# Nanobody variants against phasin

The target is a phasin protein: MSDNLPWSEQFRIVAKQWVDADAAATILEDTKSAVMAERMLGLGEMAVNKAEALVKASPEWKRHVESIVNARRAANRLKVQMEYLRMKFSEWQSHEATKRTEARL

The starting nanobody, numbered sequentially along its chain, is: QLQLVESGGGLVQAGGSMRLSCAASGSISGYAMGWHRQAPGKQRELVAAIKDEATVYDDSVKGRFTISRDNTKNTVYLQMNSLKVEDTAVYYCARYSLGRRGGSAYWGQGTQVTVSS

The predicted pose of the binder on its target:
């Protein structure tokens, strides 16, 4: 989709995607403790560390944590893509500077 | 101590709309805010959350519900459209703690939403 665009426009698009993905991951990370507490309360009265252990063993909690990790991974992948685009531009600039010097010799 | 008060709940027919409000007694600026719901016989679940301008939604409400906020009024809203009987629940507002370790959230007392067929 973006292969036809100038690298600066590709960067702008990926940067917006990163901002959105990072914000979503941050919200999920910020809400994690509240969701844990909700699940612990749903078990009724018991010792806190027993309730926590039971929630952590549940498949529902595992899926919830995986969704948070996947959101952070998606954001991290976009950040790496932005760094890749920066490196491409840097390499191109260096190559262009070398070509100009060689042409003048 | 921060207090959160939900309002706007009530009875609505399936397909209808309703807007919930959550008034905070203190600042909500910089905090993630959210709506959770507890249907009869079920555990409380996250419905929507907002931080700054960014939002997340549970898949079951995506496209139908919109969370928003007005920091000048210390108020968070949940616009609920195309309501289904399955949306029947007590809806709770939350302000979450900051940081990776998490912590307790402040909770409202809840407002009942009942969707009739």
């Amino acid at each position: 989709m973006s292969d036809n665009l100038p690298w600066s426009e590709q960067f702008r698009i990926v940067a917006k995607q990163w901002v959105d993905a990072d914000a979503a991951a941050t919200i999920l990370e910020d809400t994690k403790s509240a969701v844990m507490a909700e699940r612990m309360l749903g078990l009724g009265e018991m010792a806190v560390n027993k309730a926590e252990a039971l929630v952590k063993a549940s498949p529902e909690w595992k899926r919830h944590v995986e969704s948070i990790v996947n959101a952070r991974r998606a954001a991290n992948r976009l950040k790496v893509q932005m760094e890749y685009l920066r490196m491409k531009f840097s390499e191109w600039q260096s190559h262009e500077a070398t070509k100009r010097t060689e042409a003048r010799l | 101590q921060l207090q959160l008060v939900e309002s706007g709940g009530g009875l609505v027919q399936a397909g209808g709309s309703m807007r919930l409000s959550c008034a905070a007694s203190g600042s909500i600026s910089g905090y993630a805010m959210g709506w959770h719901r507890q249907a009869p016989g079920k555990q409380r679940e996250l419905v929507a959350a907002i931080k700054d301008e960014a939002t997340v939604y549970d898949d079951s409400v995506k496209g139908r519900f919109t969370i928003s906020r007005d920091n000048t009024k210390n108020t968070v809203y949940l616009q609920m459209n195309s309501l289904k009987v399955e949306d029947t629940a007590v809806y709770y507002c939350a302000r979450y703690s900051l940081g990776r370790r998490g912590g307790s959230a402040y909770w409202g007392q809840g407002t009942q939403v009942t969707v009739s067929s």

All structures and binding changes here are computed predictions, not laboratory measurements.

## T55V

The binder's T55, in CDR2, only grazes target I27. What happens when valine replaces it?

Predicted binding is about the same, and the parent sequence stays. V55 also just grazes I27, so exchanging a hydroxyl for a methyl probably matters little here.

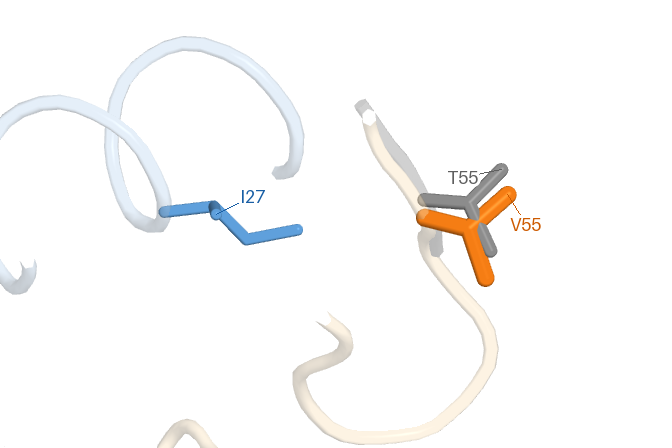
T55V beside target I27, with the old side chain gray, the new one orange and the target blue. The close-ups each come from a single predicted structure, whose polar contacts are dashed; the text goes by what most predictions agree on, which may be fewer bonds.

## Y96M + G99Q

In the binder's CDR3, Y96 rests against target T31 and A34, while G99 brushes target D30. How do methionine and glutamine fare in their places?

Predicted binding is weaker, and the variant has no reliable placement on the target. Losing the aromatic ring may remove useful packing, but the two effects cannot be separated.

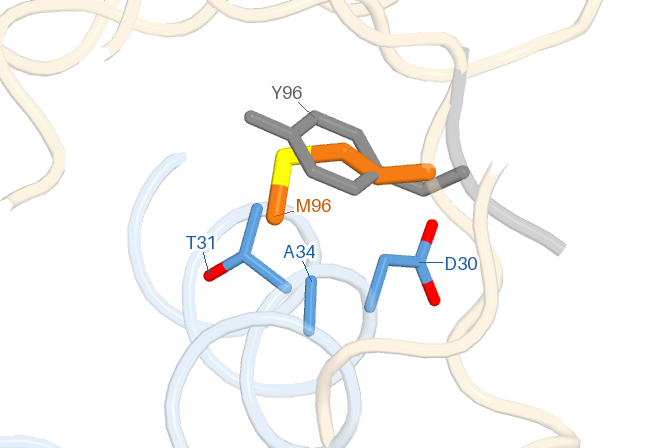
Y96M laid onto the parent's pose, with target D30, T31 and A34.

## A54M

The binder's A54, in CDR2, sits against target A23. What does a longer hydrophobic side chain do here?

It is predicted to diminish binding, and no convincing complex forms. Two facing alanines suggest a close approach to the target helix, with little room for methionine.

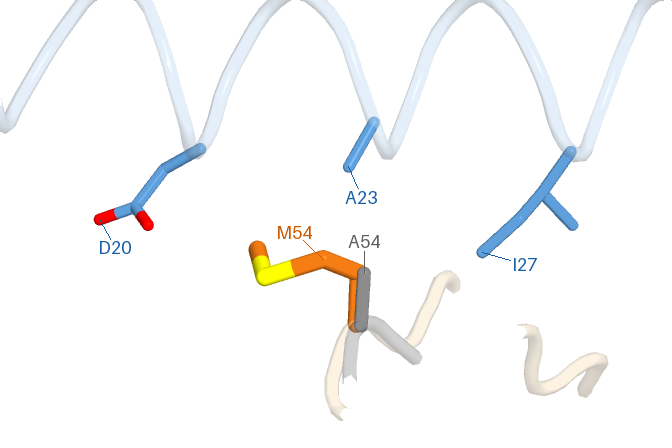
A54M with target D20, A23 and I27.

## G30D + A32V

In the binder's CDR1, G30 has no consistent target contact and A32 lightly touches target D30. What follows from adding an acid and a branched side chain?

The result is a predicted loss, with the binding geometry uncertain. The new aspartate might be repelled by target D30, or valine might crowd that residue.

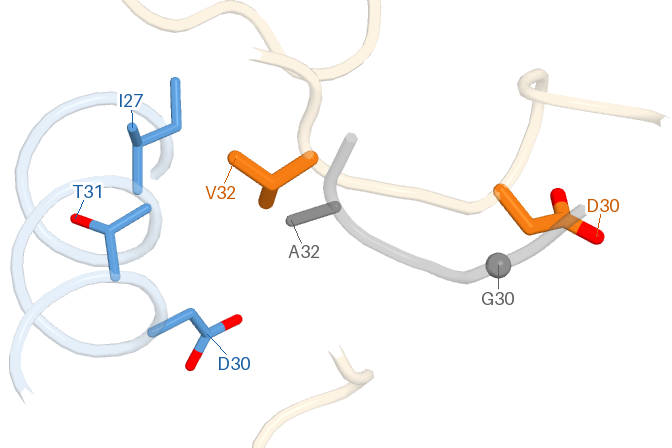
G30D + A32V with target I27, D30 and T31.

## K51E

The binder's K51, in CDR2, lies along target T26 and I27 and forms a salt bridge with target D30. What does reversing its charge do?

The mutation is expected to reduce affinity, and the nanobody no longer docks reliably. Glutamate would set one negative charge against another, likely turning attraction into repulsion.

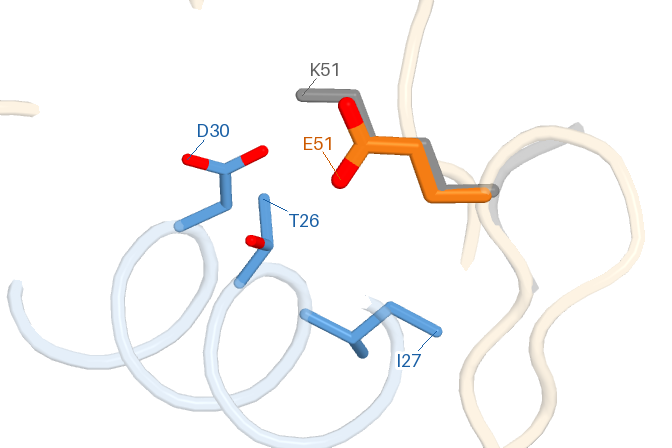
K51E laid onto the parent's pose, with target T26, I27 and D30.

## V56D + Y96A

The binder's V56, in CDR2, contacts target A24 and I27, and its Y96 covers target T31 and A34. How do aspartate and alanine compare?

Predicted binding is weaker, with no dependable arrangement of the chains. Aspartate brings charge to a nonpolar patch and alanine removes a broad ring, so either could be responsible.

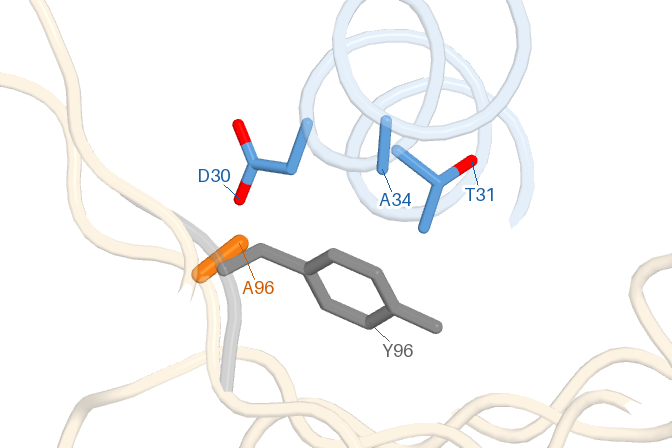
Y96A laid onto the parent's pose, with target D30, T31 and A34.

## V56W + S97G

The binder's V56 meets target A24 and I27, while S97 in CDR3 skims target D30. What if the first grows and the second loses its side chain?

Predicted binding is stronger, and this variant becomes the parent sequence. W56 reaches target L28, and G97 still skims D30. Tryptophan may offer useful hydrophobic contact, or glycine may let CDR3 settle differently, but neither can be credited alone.

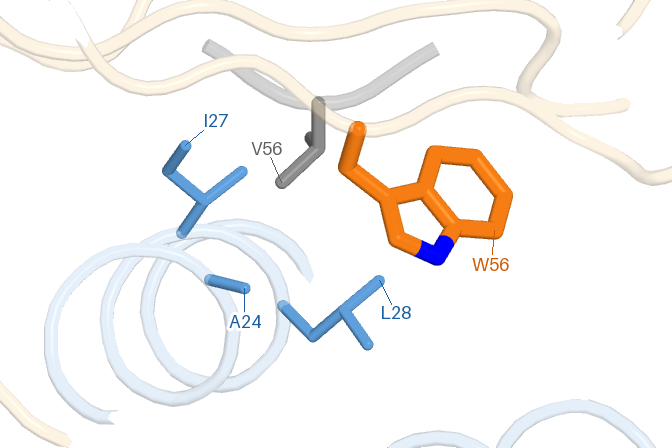
V56W with target A24, I27 and L28.

## K51N + R101L

The binder's K51 pairs with target D30 and leans on T26 and I27, whereas R101 in CDR3 has no lasting contact. What comes of removing both positive charges?

A large predicted loss follows, and the bound position is unresolved. Asparagine is too short to mimic lysine and cannot form its salt bridge. That explanation agrees with K51E, although R101L may contribute.

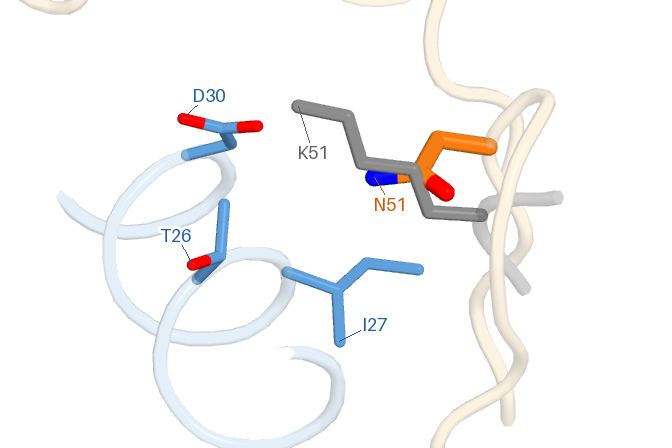
K51N with target T26, I27 and D30.

## Y96I + G103Y

The binder's Y96 now contacts target D30 as well as T31 and A34, and G103 in CDR3 brushes target S33. What happens when 96 gives up its ring and 103 gains one?

Predicted binding is far weaker, without a trustworthy complex. Isoleucine may cover the helix less well than a flat ring, and tyrosine may not fit where glycine does.

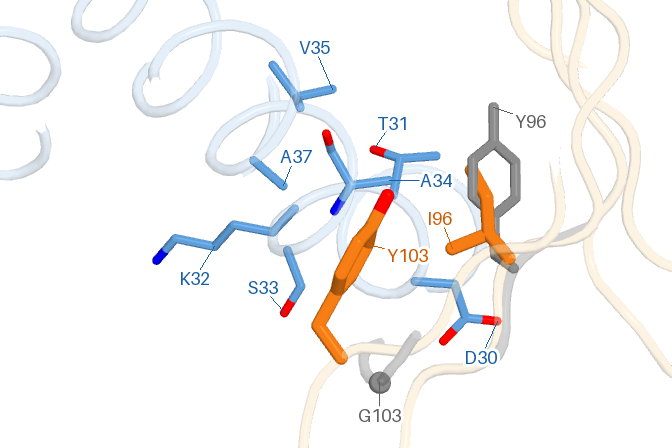
Y96I + G103Y laid onto the parent's pose, with target D30 through V35 and A37.

## K51V + Y96R

Both binder residues meet target D30, with K51 also touching T26 and I27, and Y96 touching T31 and A34. How does moving the positive charge from 51 to 96 work out?

It is expected to reduce affinity sharply, and no clear binding mode emerges. Arginine could in principle pair with D30, but apparently cannot make up for the missing lysine and ring.

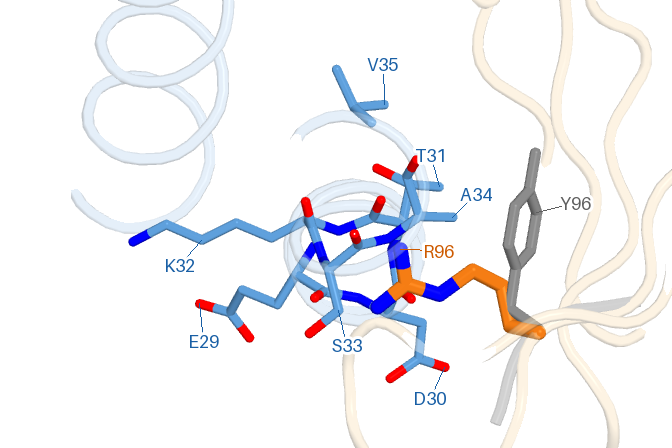
Y96R laid onto the parent's pose, with target E29 through V35.

## Y96T + G103Y

The binder's Y96 spans target D30, T31 and A34, and G103 grazes target S33. What does a small hydroxyl-bearing residue at 96 do alongside tyrosine at 103?

The pair is predicted to diminish binding greatly, leaving the docking uncertain. Threonine has a hydroxyl but lacks tyrosine's reach and surface. G103Y, shared with the isoleucine variant, could also explain both losses.

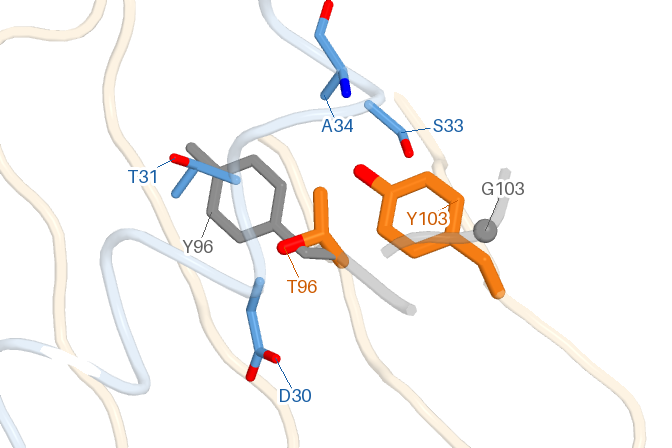
Y96T + G103Y laid onto the parent's pose, with target D30, T31, S33 and A34.

## Y96R + G103H

What if arginine takes the binder's Y96 site against target D30, T31 and A34, while histidine replaces G103 near target S33?

Predicted binding is again far weaker, with no credible placement. Binder K51 is intact this time, which strengthens the suspicion that arginine suits 96 poorly, though added bulk at 103 may hurt too.

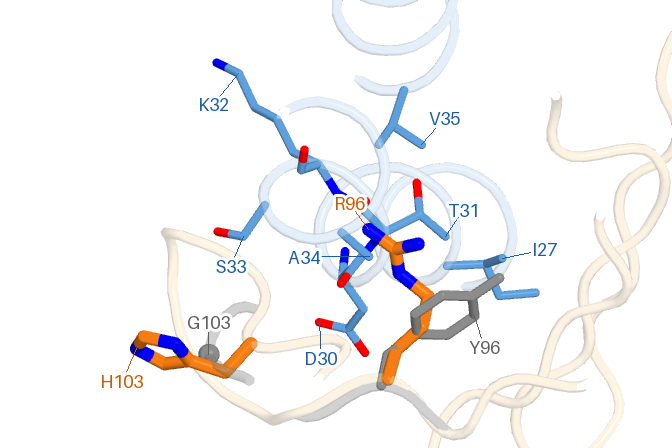
Y96R + G103H laid onto the parent's pose, with target I27 and D30 through V35.

## Y96F

The binder's Y96 lies against target D30, T31 and A34. What does removing only its hydroxyl do?

This gives a predicted loss, and the nanobody shifts. F96 keeps T31 and A34 but trades D30 for V35. Binder H36 loses its packing and hydrogen bond with target E38, and binder L46 leaves T31. Binder Q43 and W56 gain contacts with target E60 and A24, respectively, and binder R100 gains a backbone hydrogen bond to target S33. The ring seems enough for docking, while the hydroxyl may help orient it toward D30.

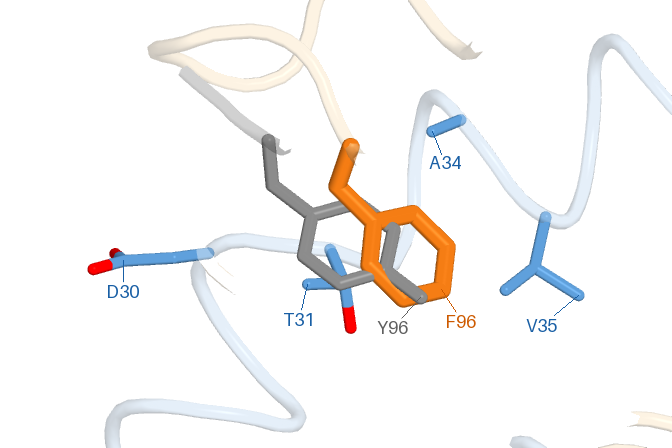
Y96F with target D30, T31, A34 and V35.

## G99A

The binder's G99 makes only glancing contact with target D30. What does one added methyl group do?

It is predicted to boost binding, and G99A joins the parent sequence. A99 nestles against target E29 and D30 and makes a backbone hydrogen bond to D30, while binder W107 gains contact with target A34. Alanine probably fills a small gap and steadies the loop.

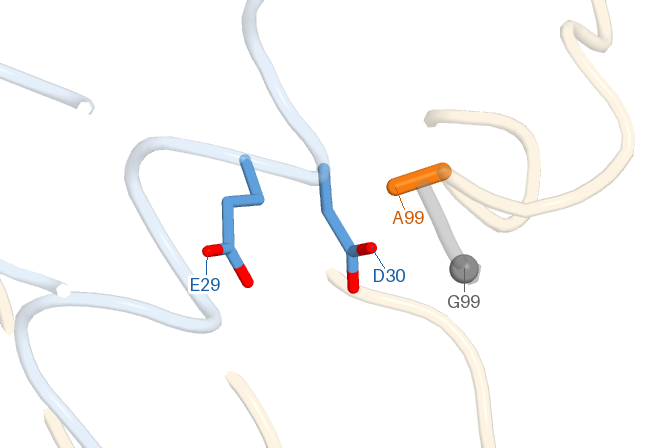
G99A with target E29 and D30.

## G97Y + L98N

The binder's G97 and L98 both brush target D30. How does CDR3 respond to a bulky ring and a polar amide?

Predicted binding is weaker. Y97 still only brushes D30, and N98 has no stable contact. Binder S104 gains target S33 and A34, but binder Y96 loses D30, suggesting a less favorable loop arrangement that either mutation could cause.

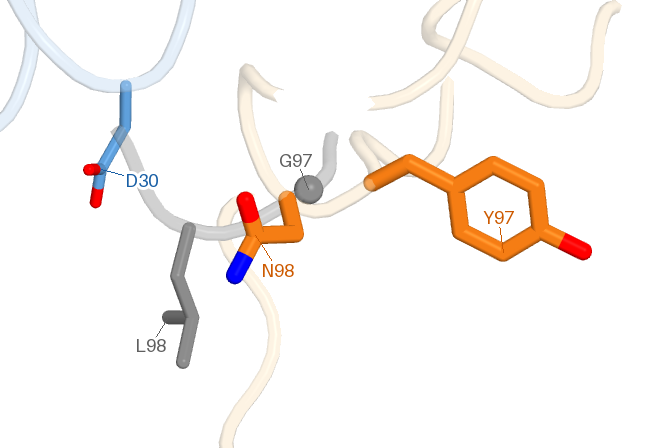
G97Y + L98N with target D30.

## L98S

The binder's L98 scarcely reaches target D30. What happens with a small, polar serine instead?

Expected affinity is essentially unchanged, so the parent sequence keeps leucine. S98 remains marginal, binder L46 gains contact with target V35, and binder A99 loses its packing against D30. Leucine's bulk appears to add little.

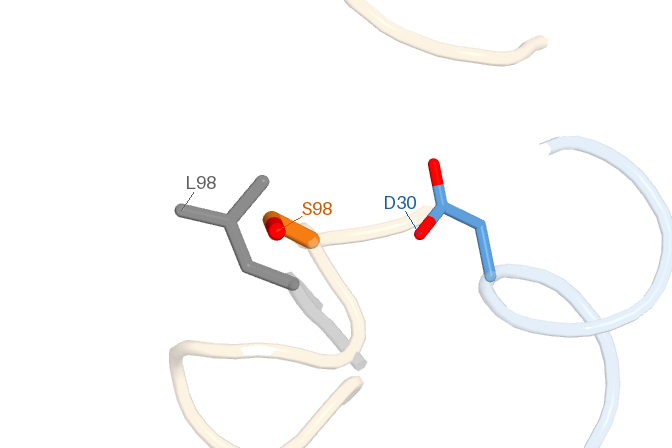
L98S with target D30.

## A54M + A105I

The binder's A54 adjoins target A23, and A105 in CDR3 lightly touches target A34. What does enlarging both do?

The predicted loss is large, and the complex is poorly defined. A54M is already unfavorable alone, plausibly through crowding. Isoleucine may add to that, but the parent sequence has changed since, so its share is unclear.

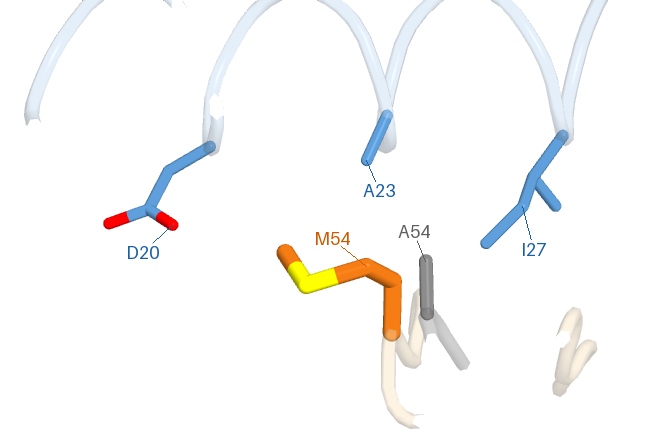
A54M with target D20, A23 and I27.

## D52G + W56V

In the binder's CDR2, D52 has no persistent target contact, and W56 now rests on target I27 and L28. What follows from removing the acid and restoring valine?

Predicted binding is far stronger, and both mutations enter the parent sequence. V56 contacts target A24 and I27, while G52 still has no steady partner. In the binder's framework, R44 gains a salt bridge to target E38 and a backbone hydrogen bond to target R39. Binder Q43 meets target E60 but loses its hydrogen bond to R39, and binder H36 lets go of E38.

Glycine may relax CDR2 or ease repulsion from the acidic target, and valine may fit this arrangement better. The contacts do not show which mutation matters more.

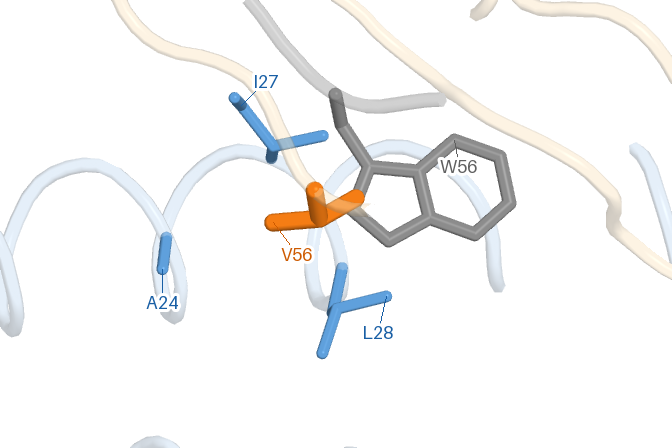
W56V with target A24, I27 and L28.

## A32S + A99Y

The binder's A32 grazes target D30, while A99 contacts target E29 and makes a backbone hydrogen bond to D30. What do serine and tyrosine change?

Predicted binding holds about level, and the parent sequence stays. S32 touches and hydrogen-bonds to D30, Y99 keeps alanine's interactions and adds packing against D30, and binder Q43 regains its hydrogen bond to target R39. The added contacts do not explain the flat result, though the cost of burying polar groups might offset them.

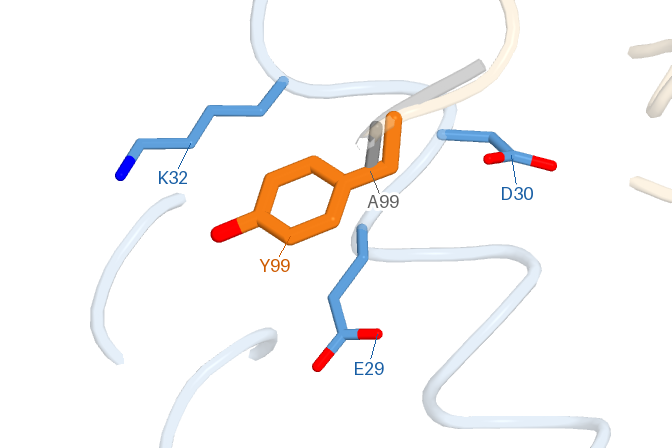
A99Y with target E29, D30 and K32.

## What this target wants from a binder

The best design carries D52G + S97G + G99A, with far stronger predicted binding than the start: QLQLVESGGGLVQAGGSMRLSCAASGSISGYAMGWHRQAPGKQRELVAAIKGEATVYDDSVKGRFTISRDNTKNTVYLQMNSLKVEDTAVYYCARYGLARRGGSAYWGQGTQVTVSS

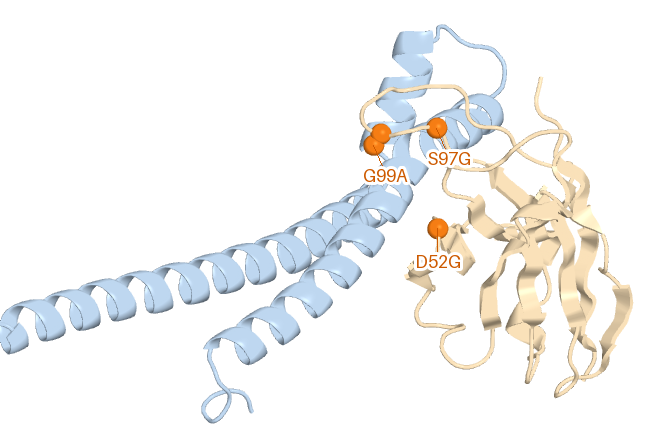
The final complex, with the target pale blue, the binder pale orange and the side chains that differ from the start as orange spheres.

The predictions favor a binder that surrounds target D30 and covers the helical surface beside it. That means lysine at binder position 51 for the salt bridge, tyrosine at 96 against target D30, T31 and A34, and alanine rather than glycine at 99, where tyrosine is also tolerated alongside A32S. A hydrophobic residue at 56, valine in the best design, covers target A24 and I27. Binder Q43, R44, A105 and W107 extend the interface over target A34, E38, R39 and E60. Glycines at 52 and 97 accompany predicted gains, though neither is tested alone.

The predictions disfavor an acid at binder position 51, methionine at 54 and replacing Y96, even with phenylalanine. Charge at 56 and bulk at 97, 103 or 105 also look risky, but that evidence comes only from paired mutations.